Sequence changes in a nanobody directed at bacterial ketosteroid isomerase

The target is ketosteroid isomerase from bacteria, an enzyme that moves a double bond within steroid substrates. The sequence modelled may be one domain of the protein. The binder is a nanobody, a single antibody domain that presents three variable loops, CDR1 to CDR3, on a conserved framework. Both chains are numbered sequentially from their first residue, so the nanobody numbers follow no antibody scheme.

Target sequence: MPIREDQVRNIFAALSSGQPEKFFEHVADNVNWLVLGTHPLAGEYKSKREFREATFAKLTPLFPNGLRLYTREVLVAGDRAAVELYANATAKSGLRFNNEYCWICRFAAGRIVDVRAYLDSALVQKLIDSSNQ

Starting nanobody: EVQLQASGGGFVQPGGSLRLSCAASGAIFSEAEIGWFRQAPGKEREFVSAISYGPSYTHYYADSVKGRFTISRDNSKNTVYLQMNSLRAEDTATYYCAWEVLRPGGGTTTYWGQGTQVTVSS

This is the structural model for those sequences.
Amino acid sequence: MPIREDQVRNIFAALSSGQPEKFFEHVADNVNWLVLGTHPLAGEYKSKREFREATFAKLTPLFPNGLRLYTREVLVAGDRAAVELYANATAKSGLRFNNEYCWICRFAAGRIVDVRAYLDSALVQKLIDSSNQ
Amino acid sequence: EVQLQASGGGFVQPGGSLRLSCAASGAIFSEAEIGWFRQAPGKEREFVSAISYGPSYTHYYADSVKGRFTISRDNSKNTVYLQMNSLRAEDTATYYCAWEVLRPGGGTTTYWGQGTQVTVSS
Repeated sequence: MPIREDQVRNIFAALSSGQPEKFFEHVADNVNWLVLGTHPLAGEYKSKREFREATFAKLTPLFPNGLRLYTREVLVAGDRAAVELYANATAKSGLRFNNEYCWICRFAAGRIVDVRAYLDSALVQKLIDSSNQ
Repeated sequence: EVQLQASGGGFVQPGGSLRLSCAASGAIFSEAEIGWFRQAPGKEREFVSAISYGPSYTHYYADSVKGRFTISRDNSKNTVYLQMNSLRAEDTATYYCAWEVLRPGGGTTTYWGQGTQVTVSS
């Protein structure tokens, strides 16, 4: 089935509405997820479980009012989509976490199977540093 | 082996309704994205509707059929339905169901059913 912009926006709307479990229903169990940058969460994660444990599980406790990712733009080409996202949250440390992202996603059978995640590395580093105080 | 059986086509007047069915055998139905496509003579096959895998079971429609067609699935019967209301002459086509799954090796497999003819005419 062809990848459509409305399909991609619907999948990512779960992150905007604070329903990450619904988002991850659309991620393959054996997804390859490359988090780019030189920050402590960077790495290549070889499964949905590994990615969630290394990232979402560590970030969630830092945001008492939740961390939502909002969609800016979606560009679709073939089996790939470039998804621009942003955060607008305040960490429990008081840090304003207005991060910006571009996730290059590949789809197969309606599931995300590969992601290269670009983001503001400096802001993620600040978040981690502020939470270790 | 996966086999898809599409049925429910027929001849109908404009404004009428039909319900298409697509039953699958042999494979894990609940993990598949399932869709309907149609092809009119001399035209390329076009997307009509799809329903995602669970537990969300998200429904997708081509703009030309939104508000008139409804897709649904019954996992206990390995069957997808397309309820087509307010049919128009331009809906005349052969309708195909398709079932798409991830392979263990990382690629996809798409299974196509035999088509069922829908003819909308006065």

The site combines the target's N-terminal segment (M1, P2, R4, Q7, N10), the helix residues E25 and H26, and a strand region running from A108 to V113. In the starting design, CDR1 faces M1, Q7 and R111, CDR2 faces E25, H26, G110 and R111, and CDR3 lies along M1 and the strand. Framework residues F37, F47 and Y60 cover the N-terminal segment. All structures and effects below are computed by a prediction model, not measured, and real binding may differ.

Each mutant is built on the incumbent, the best design so far, which at first is the starting nanobody.

1. The first mutant carries the CDR1 mutation E33->I. Its predicted effect is negative, and the incumbent stays. In the incumbent, E33 rests against target M1 and hydrogen-bonds to target Q7. The model finds no reliable placement for I33. A likely reason is that isoleucine, being nonpolar, cannot replace the hydrogen bond to Q7.

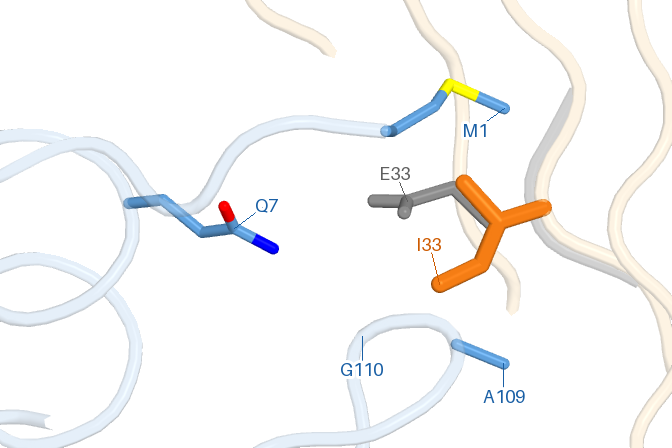
Close-up of E33->I laid onto the earlier design's pose, with target residues M1, Q7, A109 and G110; the old side chain is gray, the new one orange and the target blue. The close-ups each come from a single predicted structure, whose polar contacts are dashed; the discussion ignores those that don't recur across predictions.

2. The second mutant combines E33->D in CDR1 with P55->K in CDR2. It is predicted to impair binding severely, so the incumbent is kept. E33 contacts M1 and Q7, while P55 sits against target E25. Neither replacement has a dependable modelled contact. Aspartate keeps the negative charge but is shorter, which may leave Q7 out of reach. Lysine's charge is opposite to that of E25, yet the pair still fails, and the two effects cannot be separated.

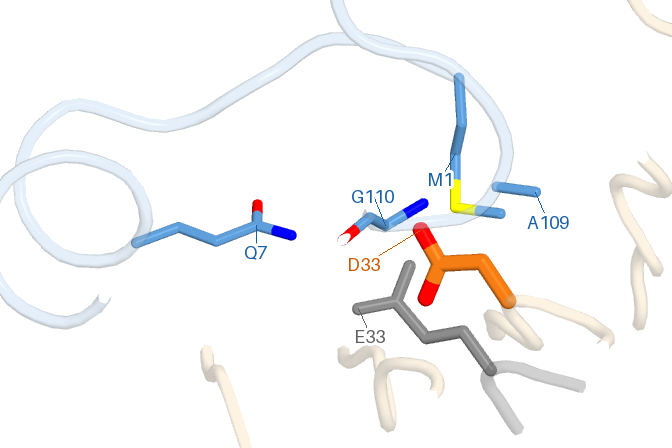
Close-up of E33->D with target residues M1, Q7, A109 and G110.

3. This mutant joins Y53->G in CDR2 to T108->Y in CDR3. The modelled interaction gets weaker, and the incumbent is unchanged. Y53 covers H26, G110 and R111 and hydrogen-bonds to H26 and to the backbone of G110; T108 touches A108 and A109. The predicted complex is no longer well defined. Glycine has no side chain with which to make the tyrosine's contacts, a plausible cause, though T108->Y may contribute.

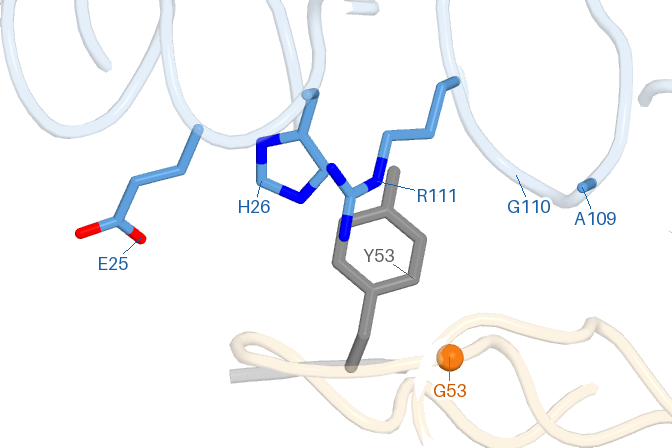
Close-up of Y53->G with target residues E25, H26, A109, G110 and R111.

4. Here G35->E in CDR1 is paired with A98->S in CDR3. Predicted affinity is essentially unchanged, and the incumbent is retained. G35 and A98 both graze M1 at first. E35 gains contact with M1 and a salt bridge with target R4, and Y53 adds a hydrogen bond to the backbone of E25. In exchange, E33 loses its packing against M1, while S98 behaves much as A98 did. The gains and the loss may roughly cancel.

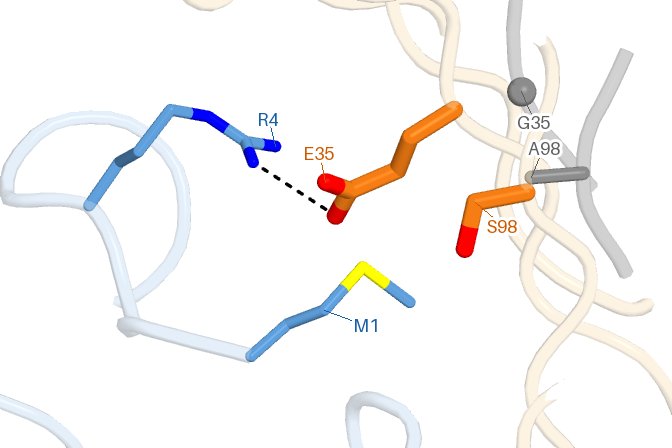
Close-up of G35->E and A98->S with target residues M1 and R4.

5. The next mutant has E33->I in CDR1 and E100->W in CDR3. Predicted affinity decreases sharply, and the incumbent stands. E100 touches M1 and A109 and hydrogen-bonds to the backbone of M1; E33 holds M1 and Q7. The model cannot place either new residue with confidence. Since E33->I alone costs less, the added tryptophan probably does further harm, perhaps because it is bulky and uncharged where a glutamate fits.

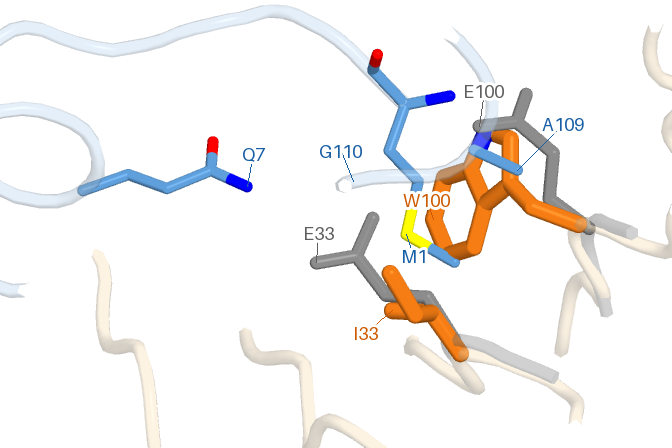
Close-up of E33->I and E100->W laid onto the earlier design's pose, with target residues M1, Q7, A109 and G110.

6. S56->Y in CDR2 and L102->V in CDR3 are introduced together. The predicted effect is strongly negative, and the incumbent is not replaced. S56 hydrogen-bonds to E25, and L102 lies against A108, R111 and V113. No trustworthy contacts remain for either position. Tyrosine is much larger than serine, and valine is smaller than leucine, so one site may be overfilled and the other underfilled. The pair does not show which matters more.

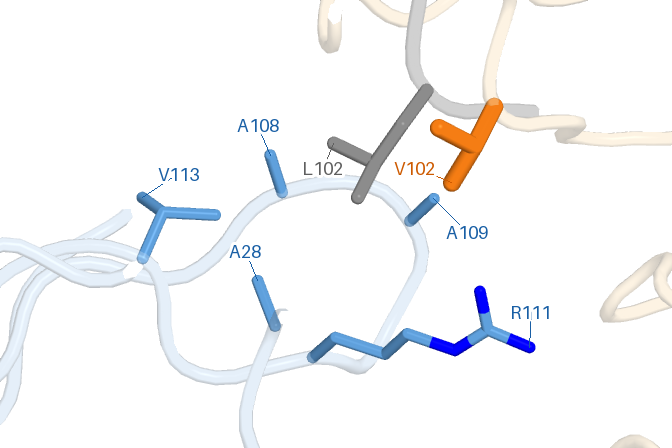
Close-up of L102->V with target residues A28, A108, A109, R111 and V113.

7. This mutant contains I34->N in CDR1 and L102->H in CDR3. It is predicted to impair binding by a large margin, leaving the incumbent in place. I34 only skims M1, whereas L102 makes the broader contact with A108, R111 and V113. The modelled interface becomes uncertain. Both mutations exchange a greasy side chain for a polar one, which probably suits A108 and V113 poorly at position 102, but the share of I34->N is unknown.

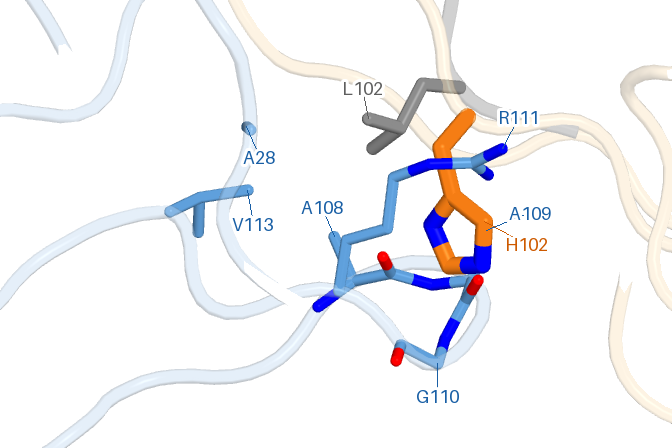
Close-up of L102->H laid onto the earlier design's pose, with target residues A28, A108, A109, G110, R111 and V113.

8. E31->N in CDR1 is tested with T58->K in CDR2. The modelled interaction gets much weaker, and the incumbent remains. E31 hydrogen-bonds to R111 through its own backbone, and T58 lightly touches N10 and H26. The prediction gives neither new residue a settled position. These contacts do not explain so large a loss: the E31 bond does not involve its side chain, and T58 contributes little.

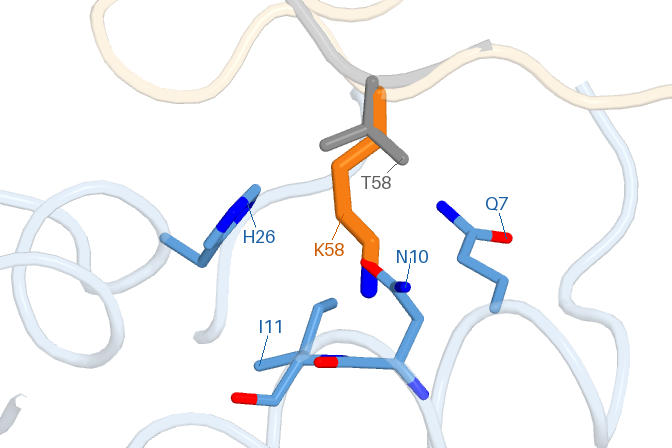
Close-up of T58->K laid onto the earlier design's pose, with target residues Q7, N10, I11 and H26.

9. A single CDR3 mutation, E100->F, defines this mutant. Predicted affinity decreases, and the incumbent is kept. E100 contacts M1 and A109, and its side chain hydrogen-bonds to the backbone of M1. F100 has no well-supported place in the model. Phenylalanine is large enough to touch both residues, but its side chain cannot form a hydrogen bond, which probably accounts for some of the loss.

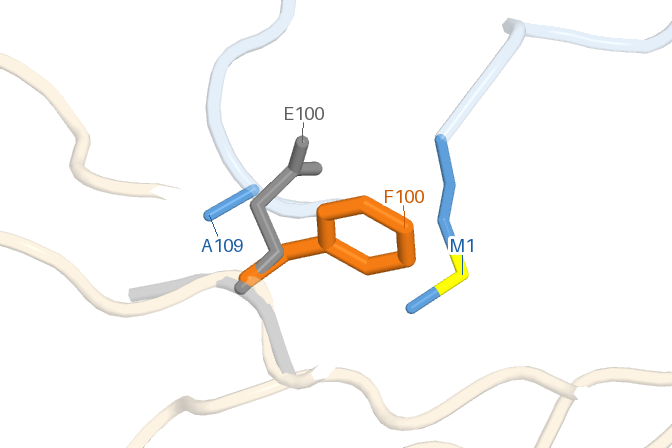
Close-up of E100->F laid onto the earlier design's pose, with target residues M1 and A109.

10. Y53->F in CDR2 and L102->W in CDR3 come together. The predicted effect is negative and large, so the incumbent does not change. Y53 bonds to H26 and the backbone of G110, while L102 covers A108, R111 and V113. Confidence in the binding arrangement disappears. Phenylalanine keeps the aromatic ring but lacks the hydroxyl needed for those hydrogen bonds, and tryptophan may be too big for the leucine's place. The cost of each is not isolated.

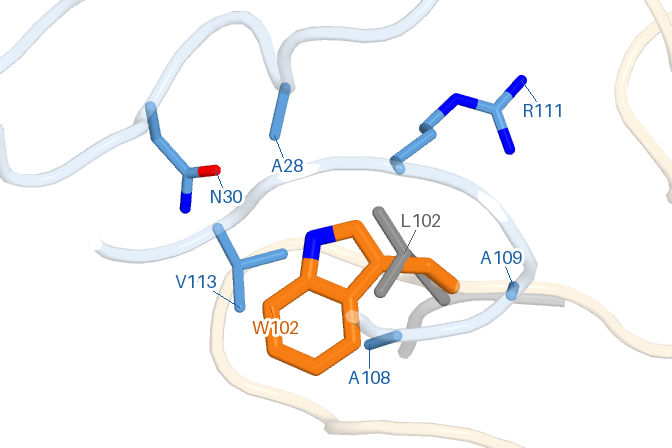
Close-up of L102->W with target residues A28, N30, A108, A109, R111 and V113.

11. This mutant pairs G35->M in CDR1 with T58->P in CDR2. It is predicted to impair binding greatly, and the incumbent survives. G35 just reaches M1, and T58 just reaches N10 and H26. Neither M35 nor P58 is placed reliably. With such slight starting contacts, lost contact is a poor explanation; a long side chain at 35 or a rigid proline at 58 may disturb the fit.

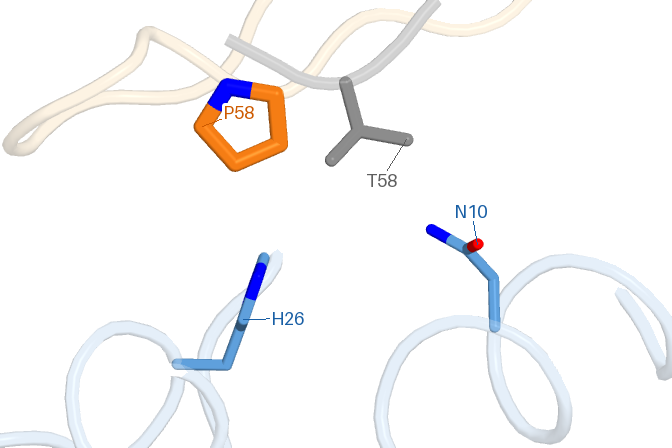
Close-up of T58->P with target residues N10 and H26.

12. G35->L is tested alone in CDR1. Predicted affinity falls steeply, and the incumbent holds. Glycine makes only slight contact with M1, and the model cannot settle L35 there. Size alone is not a sufficient reason, because the larger E35 is tolerated alongside A98->S. Leucine, however, cannot form the salt bridge with R4 that may pay for glutamate's bulk.

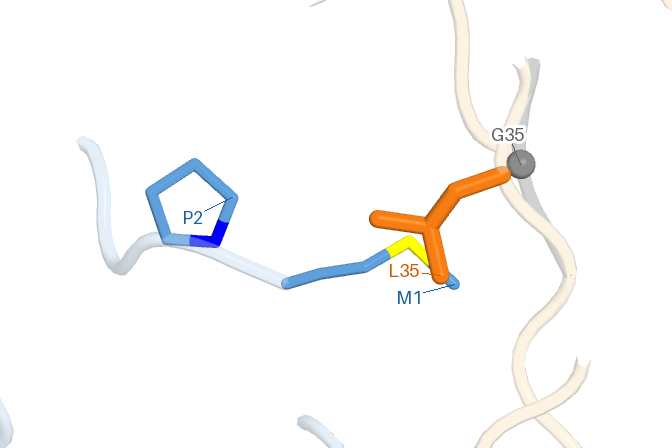
Close-up of G35->L laid onto the earlier design's pose, with target residues M1 and P2.

13. The CDR2 mutation S56->Q is made alone. The modelled interaction weakens, and the incumbent continues. S56 hydrogen-bonds to E25, but Q56 has no confident contact in its place. Glutamine is also polar, so polarity is not what is missing. Its greater length is the likelier problem.

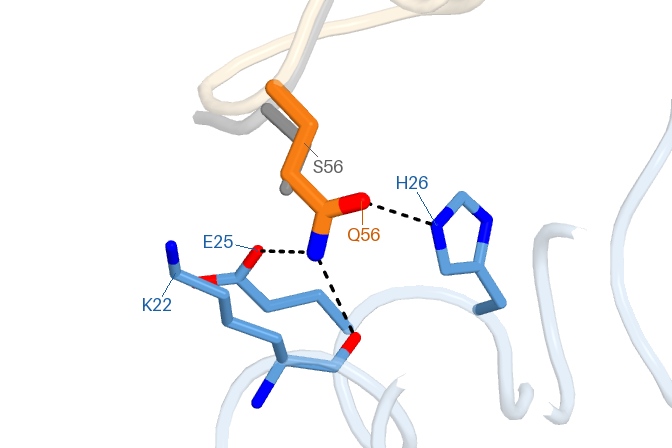
Close-up of S56->Q with target residues K22, E25 and H26.

14. At the same position, S56->G is made alone. The predicted effect is positive, and this mutant becomes the incumbent. The hydrogen bond to E25 disappears, leaving G56 in light contact with E25 and H26, and the whole pose shifts. E31 now hydrogen-bonds to the backbone of D29, despite lying near that residue's like charge, and E33 reaches A109. E33 gives up Q7, F47 leaves R4, and Y53 loses its bond to H26. The small glycine may permit this new arrangement.

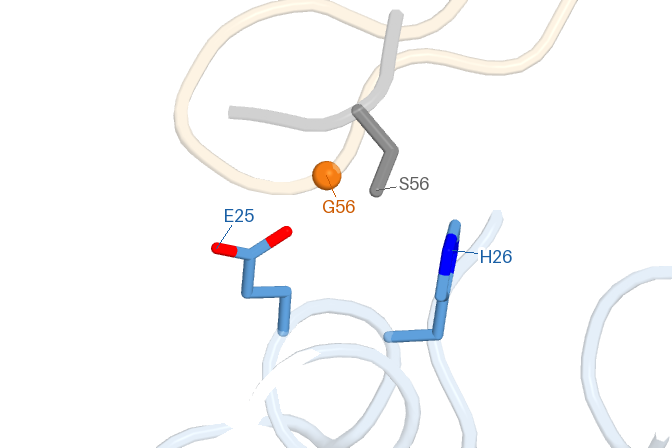
Close-up of S56->G, the old binder laid onto the new pose, with target residues E25 and H26.

15. On the new incumbent, G54->Y is introduced in CDR2. It is predicted to impair binding, and the incumbent is retained. G54 barely meets R111, whereas Y54 covers E25, H26, G110 and R111 and hydrogen-bonds to H26 and the backbone of G110. T108 also contacts A108. Against this, E31 loses its bond to the backbone of D29, and Y53 and P55 lose backbone hydrogen bonds to R111. These losses may outweigh the gains, though the contacts do not settle the matter.

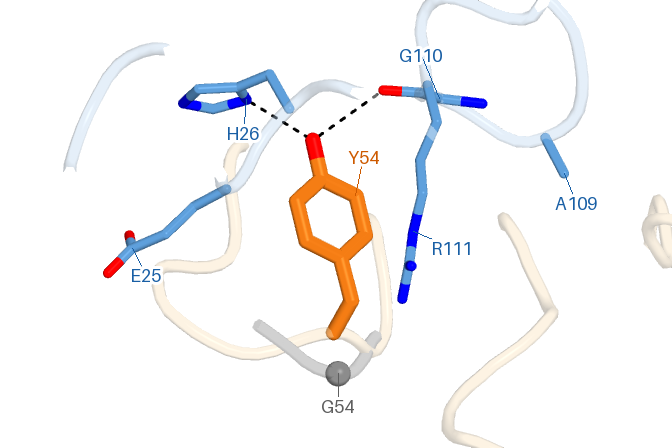
Close-up of G54->Y with target residues E25, H26, A109, G110 and R111.

16. E33->I in CDR1 is combined with G106->N in CDR3. Predicted affinity increases strongly, and the mutant becomes the incumbent. I33 keeps the contacts E33 has with M1, A109 and G110. N106, where glycine has no steady contact, hydrogen-bonds to the backbone of N30 and touches V113. E31 forms a salt bridge with R111, and F37 and F47 gain contact with P2 and M1. L102 leaves R111, and P104 loses a backbone bond to N30. In this pose E33 no longer bonds to Q7, so isoleucine probably gives up little; the credit belongs to the pair.

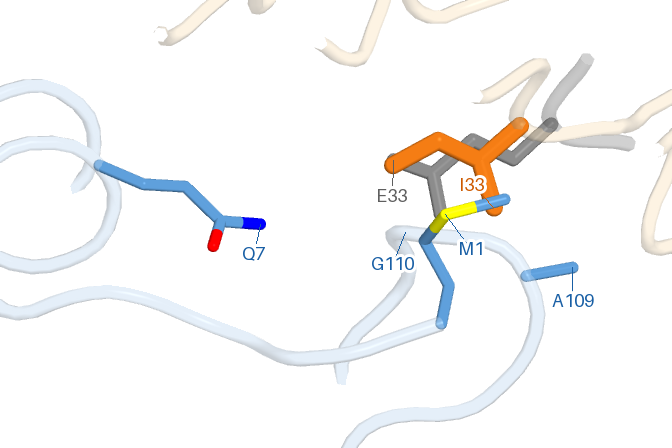
Close-up of E33->I with target residues M1, Q7, A109 and G110.

17. The next mutant carries G56->Y and T58->N, both in CDR2. The predicted effect is severely negative, and the incumbent is unaffected. G56 lightly touches E25, H26 and R111, and T58 lightly touches Q7 and H26. The modelled placement becomes unreliable. Tyrosine is far bulkier than glycine, a probable source of trouble, but the part played by T58->N cannot be told.

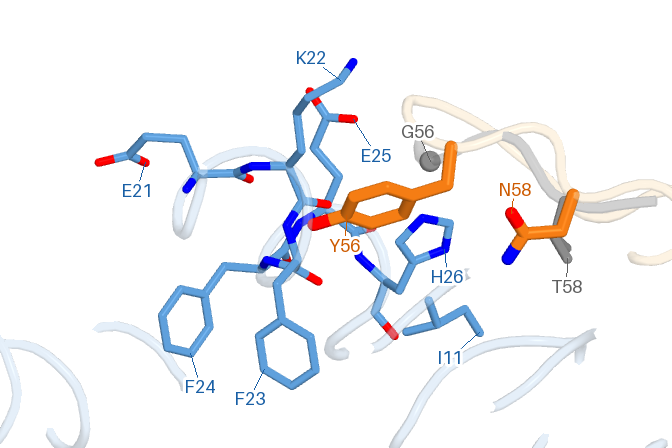
Close-up of G56->Y and T58->N laid onto the earlier design's pose, with target residues I11, E21, K22, F23, F24, E25 and H26.

18. E31->D in CDR1 is joined to G54->Y in CDR2. The modelled interaction gets stronger, and this mutant is the new incumbent. D31 preserves the salt bridge with R111. Y54 covers H26, G110 and R111 and hydrogen-bonds to H26 and the backbone of G110, while P55 loses its backbone bond to R111. G54->Y alone is unfavorable in the earlier incumbent, so its value seems to depend on its surroundings; whether E31->D or the preceding changes make the difference is not resolved.

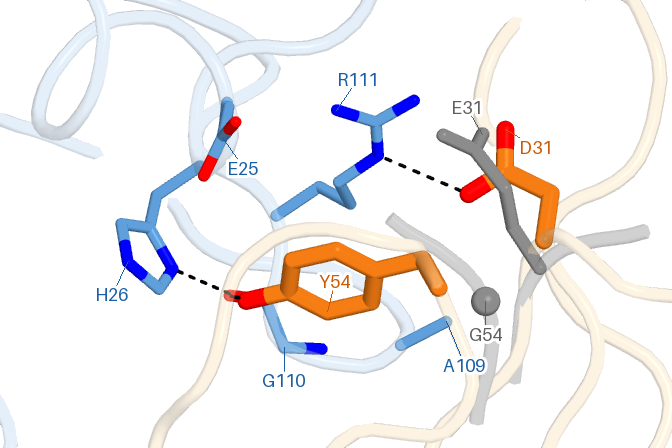
Close-up of G54->Y and E31->D with target residues E25, H26, A109, G110 and R111.

The last mutant is the best design overall, predicted to bind far better than the starting nanobody. It carries E31->D, E33->I, G54->Y, S56->G and G106->N.

Final nanobody: EVQLQASGGGFVQPGGSLRLSCAASGAIFSDAIIGWFRQAPGKEREFVSAISYYPGYTHYYADSVKGRFTISRDNSKNTVYLQMNSLRAEDTATYYCAWEVLRPGNGTTTYWGQGTQVTVSS

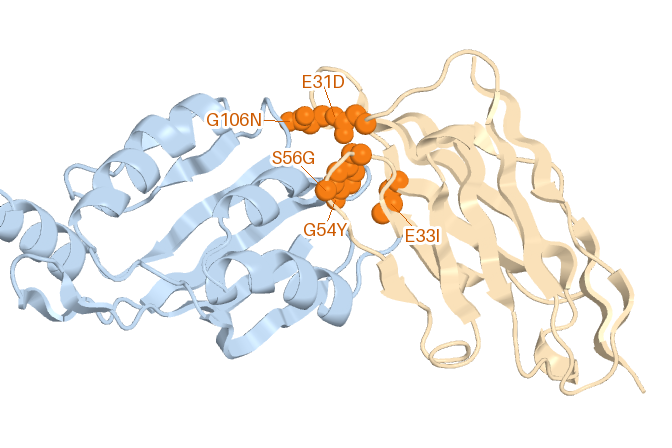
The whole final complex, with the target pale blue, the binder pale orange, and the side chains that differ from the start shown as orange spheres.

What this target wants from a binder, as far as the predictions go, is a nonpolar surface over its N-terminus with polar and charged contacts around it. In the final design, I33, F37 and F47 cover M1, and the two phenylalanines also reach P2. Isoleucine at 33 is favored only in the later pose, alongside G106->N; in the original pose it is unfavorable. Framework D63 adds a salt bridge with R4.

Position 31 favors an acid facing R111. Position 54 favors tyrosine in the final setting, where it bonds to H26 and the backbone of G110, but not in the earlier one. Position 100 favors glutamate, which hydrogen-bonds to the backbones of M1 and A109; aromatic replacements there are unfavorable. Leucine at 102 suits A108 and A109, although each alternative was tested with a second mutation. Asparagine at 106 reaches N30 and V113, with its separate contribution still unknown.

The predictions advise against bulk at position 56, where glycine does best, and against leucine at 35, where glycine suffices and glutamate is tolerated. Changes at T58 accompany large losses, but always with a partner, so caution is wiser than a firm rule. Finally, added contacts do not guarantee a gain: the same tyrosine at 54 accompanies a loss in one setting and an improvement in another.